Designing a minibinder against the bacterial lipoprotein LprI

A binder for this site on LprI has to meet several kinds of chemistry at once. Nonpolar side chains project from the strands, charges of both signs lie among them, and a loop of serines and glycines offers mostly backbone. Covering such a surface displaces water, so any polar group that becomes buried needs a new partner. Every structure and outcome here comes from computational prediction, with no measurement of binding.

Target sequence: MQEAYQTRLVQLAIADPATATPPVLTYRCPTQDGPLTAQFYNQFDPKTAVLNWKGDQVIVFVELSGSGARYGRQGIEYWEHQGEVRLDFHGATFVCRTS

Starting binder: SILDYDPENLEDVEAFFQTQNELAAKALAYLHQNPGSKSKEVREAKRFKNLVDKYGPLSPSDDPKKFRKFFRRLKKNKRFRRLVRVVERLQ

This is the structural model for those sequences.
């Protein structure tokens, strides 16, 4: 319930033309999975990453990590470390790299 | 400022690493926007990313004592302290 509410708030906020649009990071993934993109909305509370994966918008929230950029929600984990992104998407793991 | 967090306060330990995560994402975005650049800002963003990535990934399920130990180490690191201020000012 709380994640769904927070996700809805982010959806409304990113649709607002007053919201500054952060840079889009593009990663190459295994050929048949297509590209992964990420935008970091650090102006949001909680701090948010908006991913595009297989054409779907995926909203994830900052998580505790000792290194790299880590964001997640129930069933989804995005973790960049040393130019490699591990995307755990509902039990399936994908490894993507800077393009 | 991330530098004001107290390693003896558990909530501050969490806030420290969440803020470090934010700064890592900012540095990563800056590097992505400036491919091939040799500017001072790009070099400093790379140095920040390399420094924070040196400790390897820690997951949310890892031992809190491990996080506190790394917090103390980073906070004492003069290079880390300087690079934080540089990355905060990017863009």
């Amino acid at each position: 319930m709380q994640e769904a509410y927070q996700t809805r708030l982010v959806q409304l906020a990113i649709a607002d033309p007053a919201t500054a649009t952060p840079p889009v990071l593009t990663y190459r993934c295994p050929t048949q999975d297509g590209p992964l993109t990420a935008q970091f909305y650090n102006q949001f509370d909680p701090k948010t990453a908006v991913l595009n994966w297989k054409g779907d918008q995926v909203i994830v929230f900052v998580e505790l990590s000792g290194s790299g950029a880590r964001y997640g929600r129930q069933g989804i984990e995005y973790w960049e470390h040393q130019g490699e992104v591990r995307l755990d998407f509902h039990g399936a793991t994908f490894v993507c790299r800077t393009s | 400022s991330i530098l004001d967090y107290d390693p003896e306060n558990l909530e501050d330990v969490e806030a420290f690493f969440q803020t470090q995560n934010e700064l890592a994402a900012k540095a990563l975005a800056y590097l992505h926007q400036n491919p091939g650049s040799k500017s001072k800002e790009v070099r400093e963003a790379k140095r920040f990313k390399n420094l924070v990535d040196k400790y390897g990934p820690l997951s949310p399920s890892d031992d809190p004592k491990k996080f506190r130990k790394f917090f103390r180490r980073l906070k004492k690191n003069k290079r880390f302290r300087r690079l934080v201020r540089v990355v905060e000012r990017l863009q």

The binder has 91 residues and initially meets the target mainly through helix 1, helped by helix 2, the following loop and helix 3. Each round mutates the binder and is compared with the baseline, the best design up to that point.

Round 1 combines Glu14Phe + Gln20Ser + Leu28Arg + Pro60Leu, and the predicted effect is negative. In the baseline, Leu28 lies against target Leu25, Phe40 and Glu80, while Gln20 hydrogen-bonds to the backbone of target Gly66. Arginine brings charge to a partly nonpolar patch and serine shortens the reach to the loop, but the variant has no reliable placement and neither can be singled out.

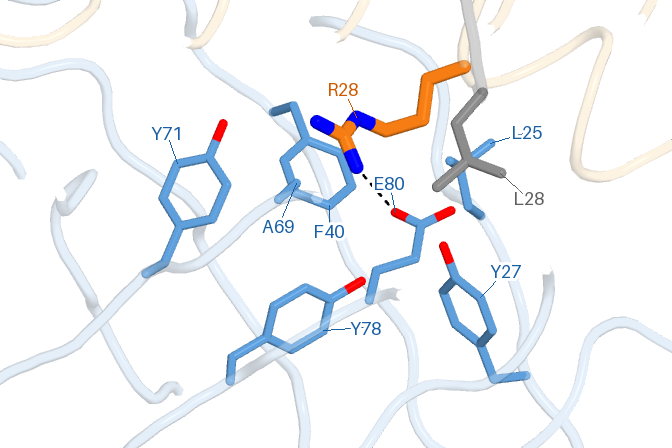
Leu28Arg near target Leu25, Phe40 and Glu80, with the old side chain gray, the new one orange and target residues blue. Throughout, dashed lines are the polar contacts of just the one model drawn; the text follows the consensus of the predictions, so the two can differ.

In round 2, Glu22Arg is predicted to diminish binding. Glu22 touches target Asn42 and forms a salt bridge with target Lys47. The mutant's position is uncertain, but reversing the charge probably turns that attraction into repulsion.

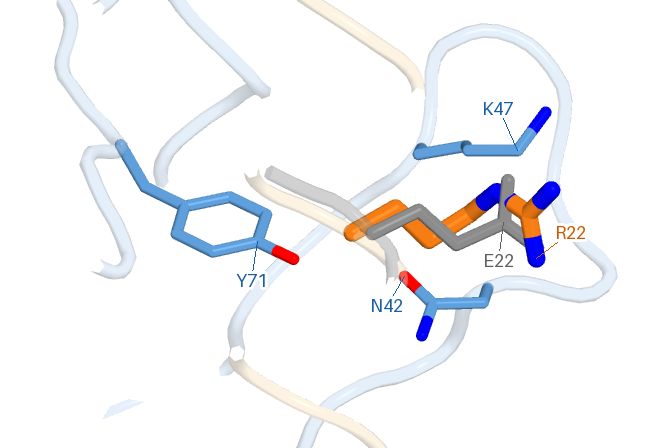
Glu22Arg, overlaid on the baseline pose, near target Asn42 and Lys47.

Round 3 brings Asn21Trp + Ala29Ile + Gln33Met + Pro57Glu, with a negative predicted effect. Asn21 fits against target Val62, Ala69 and Arg70 and hydrogen-bonds to the backbone of target Glu63 and Arg70, a role tryptophan could hardly fill. Ala29 and Gln33 touch target Pro23, and Pro57 rests on target Trp79. No dependable complex emerges to show which change matters.

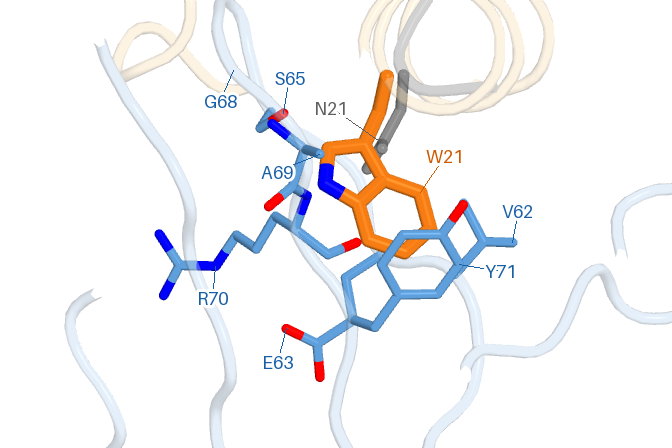
Asn21Trp, overlaid on the baseline pose, near target Val62, Glu63, Ala69 and Arg70.

Leu28Ile, in round 4, is predicted to boost binding and enters the baseline. Isoleucine keeps the contacts with target Phe40 and Glu80 but gives up target Leu25. Meanwhile binder Ala24 reaches target Gly68, and binder Asp53 no longer sits close to the like charge of target Glu80. A differently branched side chain may let the helix settle more comfortably.

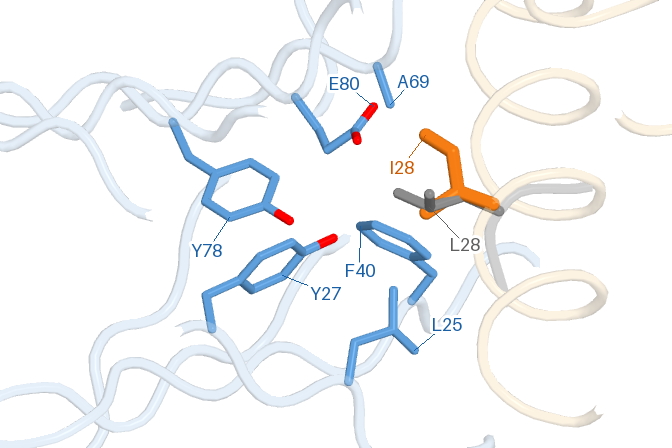
Leu28Ile near target Leu25, Phe40 and Glu80.

For Pro60Glu in round 5, the predicted effect is negative. Pro60, in the loop after helix 2, leans on target Arg70. Glutamate might seem a natural partner for arginine, yet the variant finds no well-defined position. The proline ring may be needed to shape the loop.

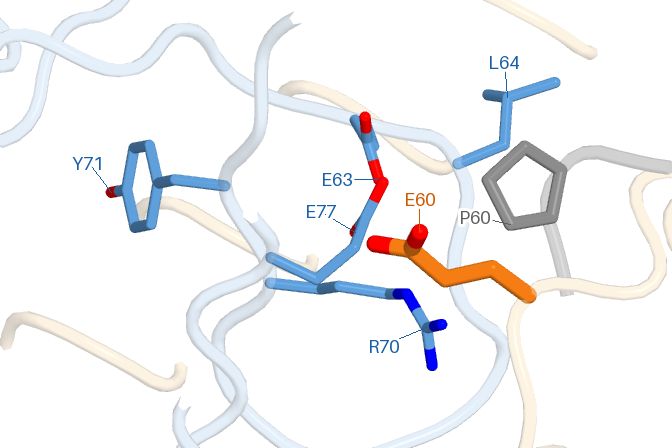
Pro60Glu, overlaid on the baseline pose, near target Glu63, Leu64 and Arg70.

Round 6, Asn9Asp + Ile28Asn + Tyr55Phe + Phe67Leu, is predicted to diminish binding. Asn9 and Tyr55 have no lasting target contacts. Asparagine puts a polar amide where Ile28 covers target Phe40, and leucine removes the ring that Phe67 lays on target Leu64 and Ser65. Either could contribute, though the new arrangement is unresolved.

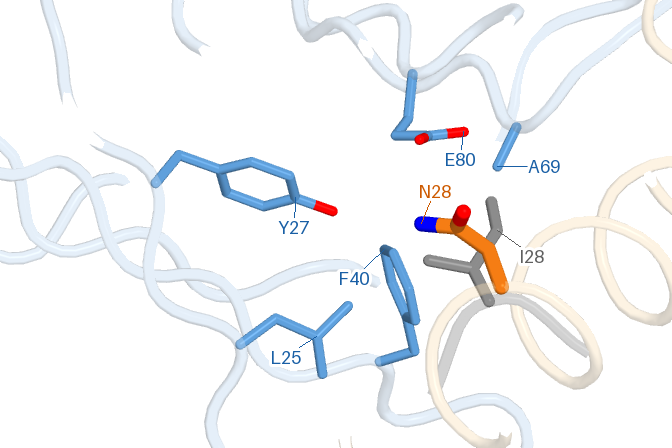
Ile28Asn, overlaid on the baseline pose, near target Phe40 and Glu80.

With Gln20Asn in round 7, the predicted effect is strongly negative. Gln20 in helix 1 hydrogen-bonds to the backbone of target Gly66. Asparagine has the same amide on a chain one carbon shorter, and the complex becomes uncertain, suggesting that reach matters here.

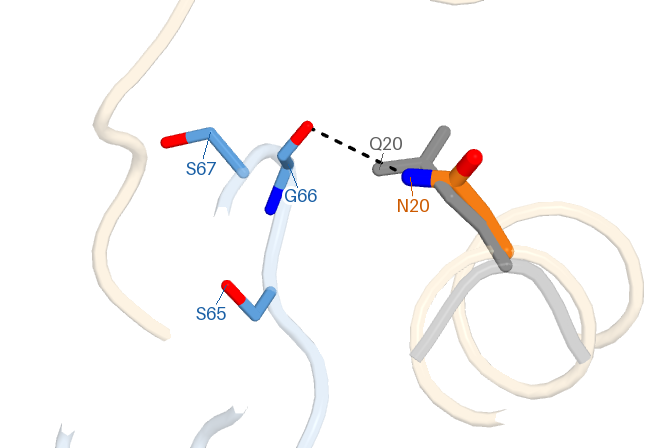
Gln20Asn near target Ser65, Gly66 and Ser67.

Round 8 makes the charge reversal Glu14Lys, which is predicted to diminish binding sharply. Glu14 in helix 1 rests against target Leu64, and the mutant cannot be placed reliably. That nonpolar contact does not explain so large a response.

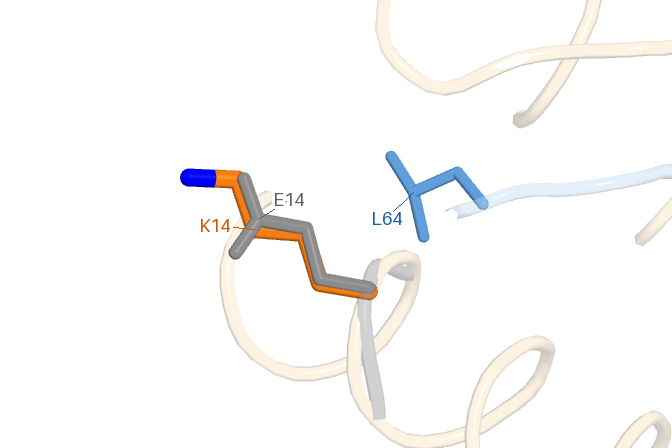
Glu14Lys, overlaid on the baseline pose, beside target Leu64.

Phe17Leu + Asn21Pro + Lys49Val + Pro60Lys, in round 9, has a strongly negative predicted effect. Phe17 covers target Gly66, Lys49 pairs with target Glu80, and Asn21 and Pro60 both meet target Arg70. Proline tends to disrupt a helix, and valine cannot form a salt bridge. Without a credible structure of the complex, these remain candidate causes.

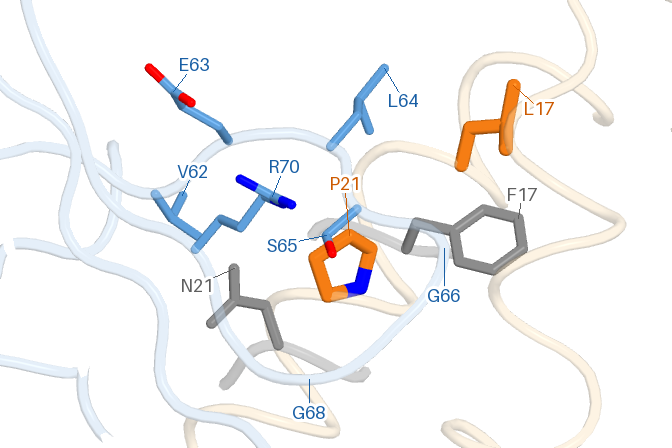
Asn21Pro and Phe17Leu near target Val62, Gly66 and Arg70.

Round 10 combines Glu14Lys + Ala24Ser + Ala29Gln + Phe70Lys. The predicted effect is positive, and all four join the baseline. Gln29 packs against target Pro23 and Leu25, which alanine only grazed. Binder Lys70 hydrogen-bonds to the backbone of target Gly66, whereas the phenylalanine had no regular partner. Ser24 stays on target Gly68, Lys14 only brushes target Leu64, and binder Gln20 moves its hydrogen bond from target Gly66 to Ser65. No single mutation can take the credit, and the contrast with round 8 shows that the cost of Glu14Lys can be offset or altered by its companions.

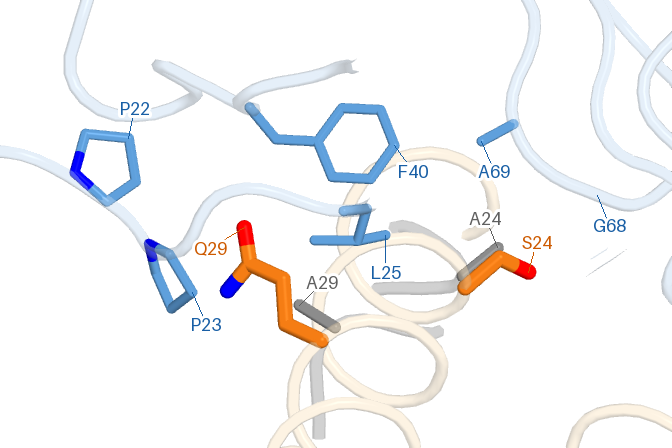
Ala29Gln and Ala24Ser near target Pro23, Leu25 and Gly68.

In round 11, Asp53Glu is predicted to diminish binding. Both residues, in helix 2, touch target His81 and Gln82 and hydrogen-bond to the latter's backbone. Glutamate avoids the charge of target Glu80, which Asp53 again approaches in this baseline. However, the hydrogen bond from its own backbone to target Gln82 disappears, as does the contact of binder Pro57 with target His81. The longer chain may loosen the local fit.

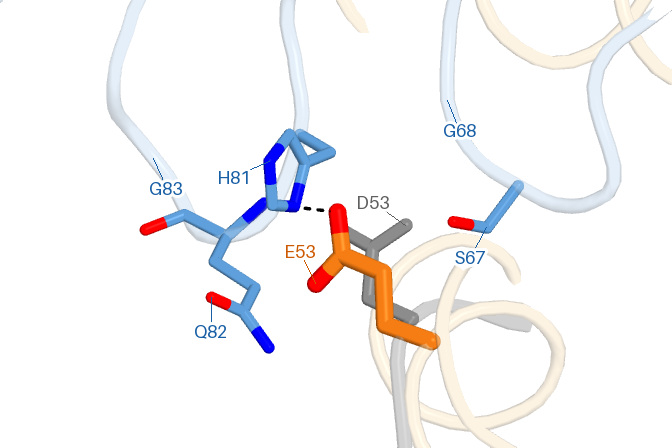
Asp53Glu near target His81 and Gln82.

The predicted effect of Asn21Asp, in round 12, is strongly negative. Asn21 sits against target Val62 and Ala69 and hydrogen-bonds to the backbone of target Arg70. Aspartate has nearly the same shape but is charged and lacks the amide's donor group. No clear binding arrangement results, so a neutral hydrogen-bonding side chain is probably what this position needs.

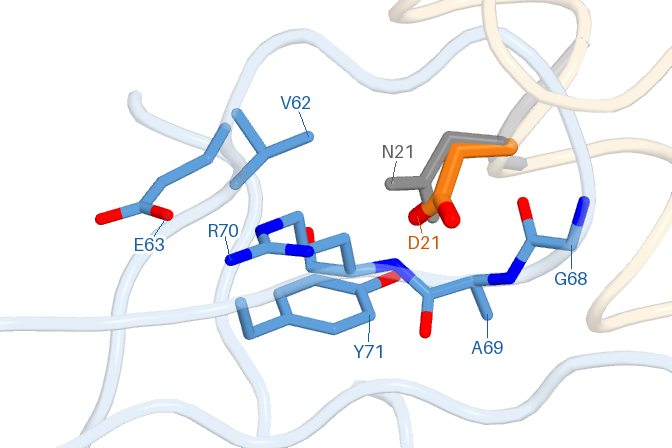
Asn21Asp, overlaid on the baseline pose, near target Val62, Ala69 and Arg70.

Round 13 introduces Gln18Val, which is predicted to boost binding and is kept. In helix 1, Gln18 touches target Val62, whereas valine meets target Lys47. Binder Pro57 also leaves target His81. Valine may suit the hydrocarbon stem of the lysine, although the contacts give no firm explanation.

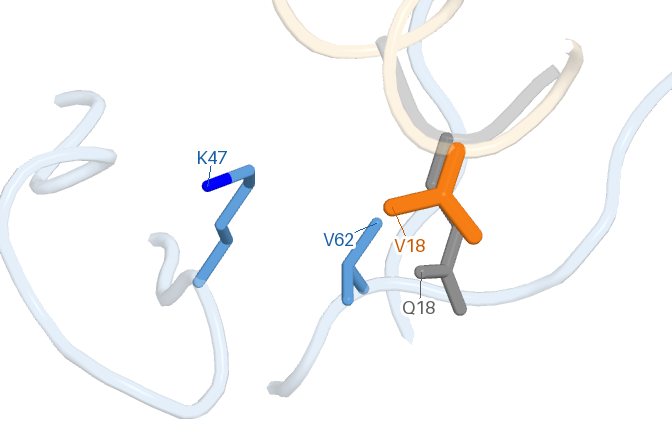
Gln18Val near target Lys47 and Val62.

Glu22Asp + Ser24Ile + Gln29Asp + Pro60Ile, in round 14, is predicted to diminish binding greatly. Asp22 has less reach toward target Lys47, Ile24 adds bulk where serine meets target Gly68, and Asp29 puts charge where glutamine covers target Pro23, Leu25 and Phe40. The proline against target Glu63 and Arg70 also goes. The variant's placement is doubtful, and these effects cannot be separated.

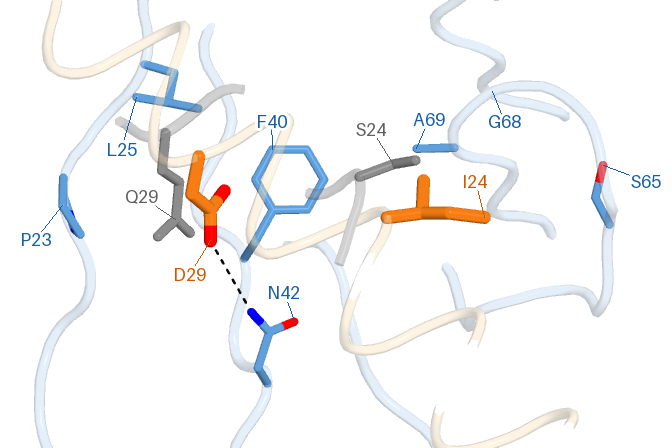
Gln29Asp and Ser24Ile near target Pro23, Leu25, Phe40 and Gly68.

For Phe67Ser in round 15, the predicted effect is strongly negative. Phe67 in helix 3 covers target Leu64 and Ser65, while serine keeps no lasting contact. Helix 1 contacts also rearrange: binder Val18 trades target Lys47 for Leu64, and binder Glu22 loses target Asn42. The large ring appears to brace the interface.

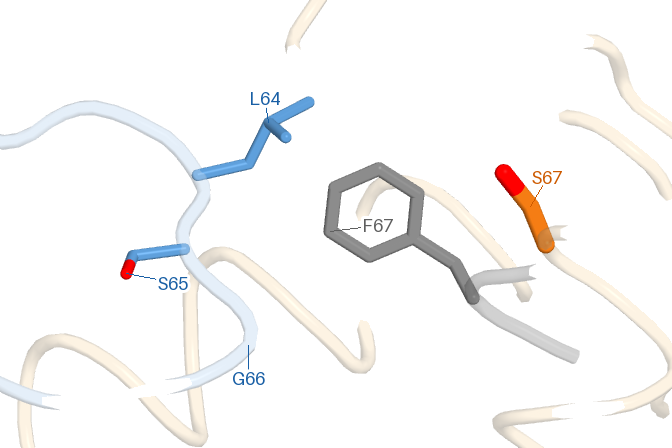
Phe67Ser near target Leu64, Ser65 and Gly66.

In round 16, Glu41Lys is predicted to boost binding and passes into the baseline. Neither residue at this helix 2 position has a persistent target contact, so the interface does not explain the result. An effect on the binder's fold or overall charge is possible.

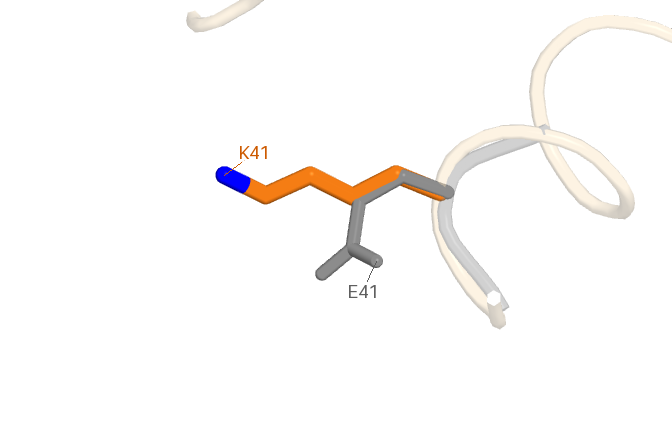
Glu41Lys, with no target residue near enough to draw.

Round 17, Phe17Gly + Ser24Arg + Gln29Asn + His32Tyr, has a strongly negative predicted effect. Glycine removes the ring covering target Gly66, arginine may crowd target Gly68, asparagine has less reach toward target Leu25 and Phe40, and tyrosine enlarges the residue resting on target Leu25. No trustworthy complex is available to distinguish these possibilities.

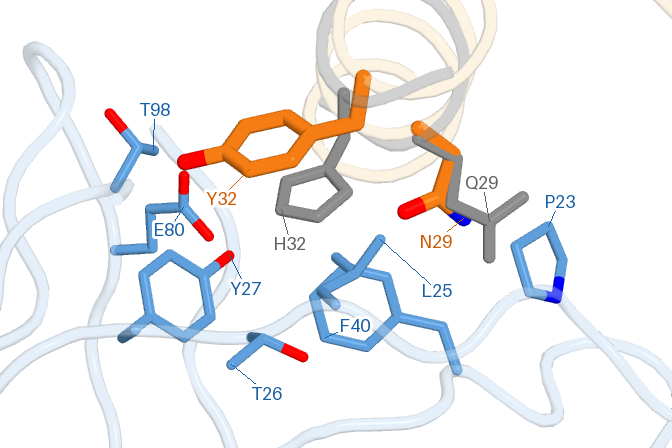
His32Tyr and Gln29Asn, overlaid on the baseline pose, near target Pro23, Leu25 and Phe40.

Round 18 applies Pro60Glu to the current baseline, and it is predicted to diminish binding. Proline touches target Arg70, while glutamate lies against target Leu64 and forms no salt bridge. As in round 5, the result fits a preference for proline's ring in this loop.

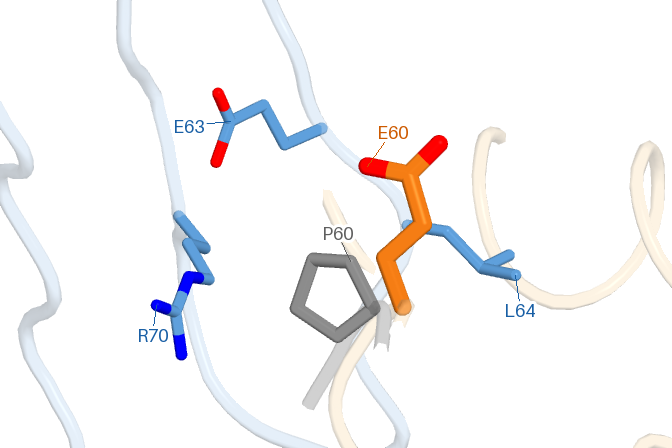
Pro60Glu near target Glu63, Leu64 and Arg70.

The best design overall is that of round 16, carrying Glu14Lys + Gln18Val + Ala24Ser + Leu28Ile + Ala29Gln + Glu41Lys + Phe70Lys. It is predicted to bind far better than the start, with a confidently modelled interface.

Final binder: SILDYDPENLEDVKAFFVTQNELSAKAIQYLHQNPGSKSKKVREAKRFKNLVDKYGPLSPSDDPKKFRKKFRRLKKNKRFRRLVRVVERLQ

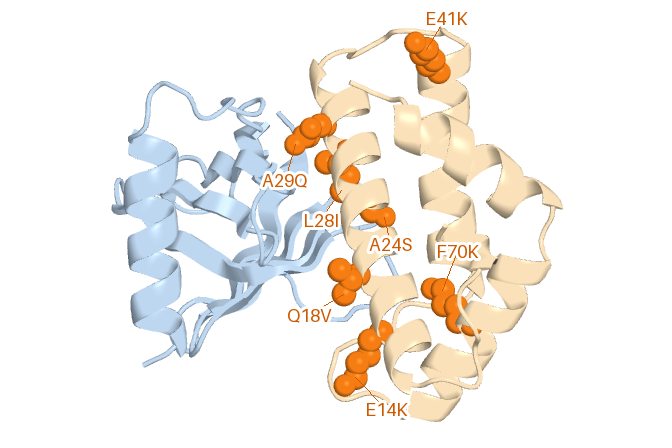
The final complex, with the target pale blue, the binder pale orange and side chains that differ from the start as orange spheres.

Along helix 1, the predictions favor a long amide at binder position 20 to reach the backbone of the target's Ser65 to Gly68 loop, a neutral asparagine at 21 for the backbone of target Arg70, and glutamate at 22 opposite target Lys47. They favor valine at 18 beside that lysine and isoleucine at 28 against target Phe40. Elsewhere they prefer Asp53 beside target Gln82, Pro60 on target Arg70, and the large ring of Phe67 over target Leu64. Binder Phe17, a small residue at 24, Gln29 and Lys70 also contribute contacts, but are varied only in combinations, so the case for them is weaker.

The predictions disfavor shortening position 20, making 21 acidic or 22 basic, lengthening 53, replacing the proline at 60, and putting a small polar residue at 67. At this site, even a change of one carbon in side-chain length can carry a large predicted cost.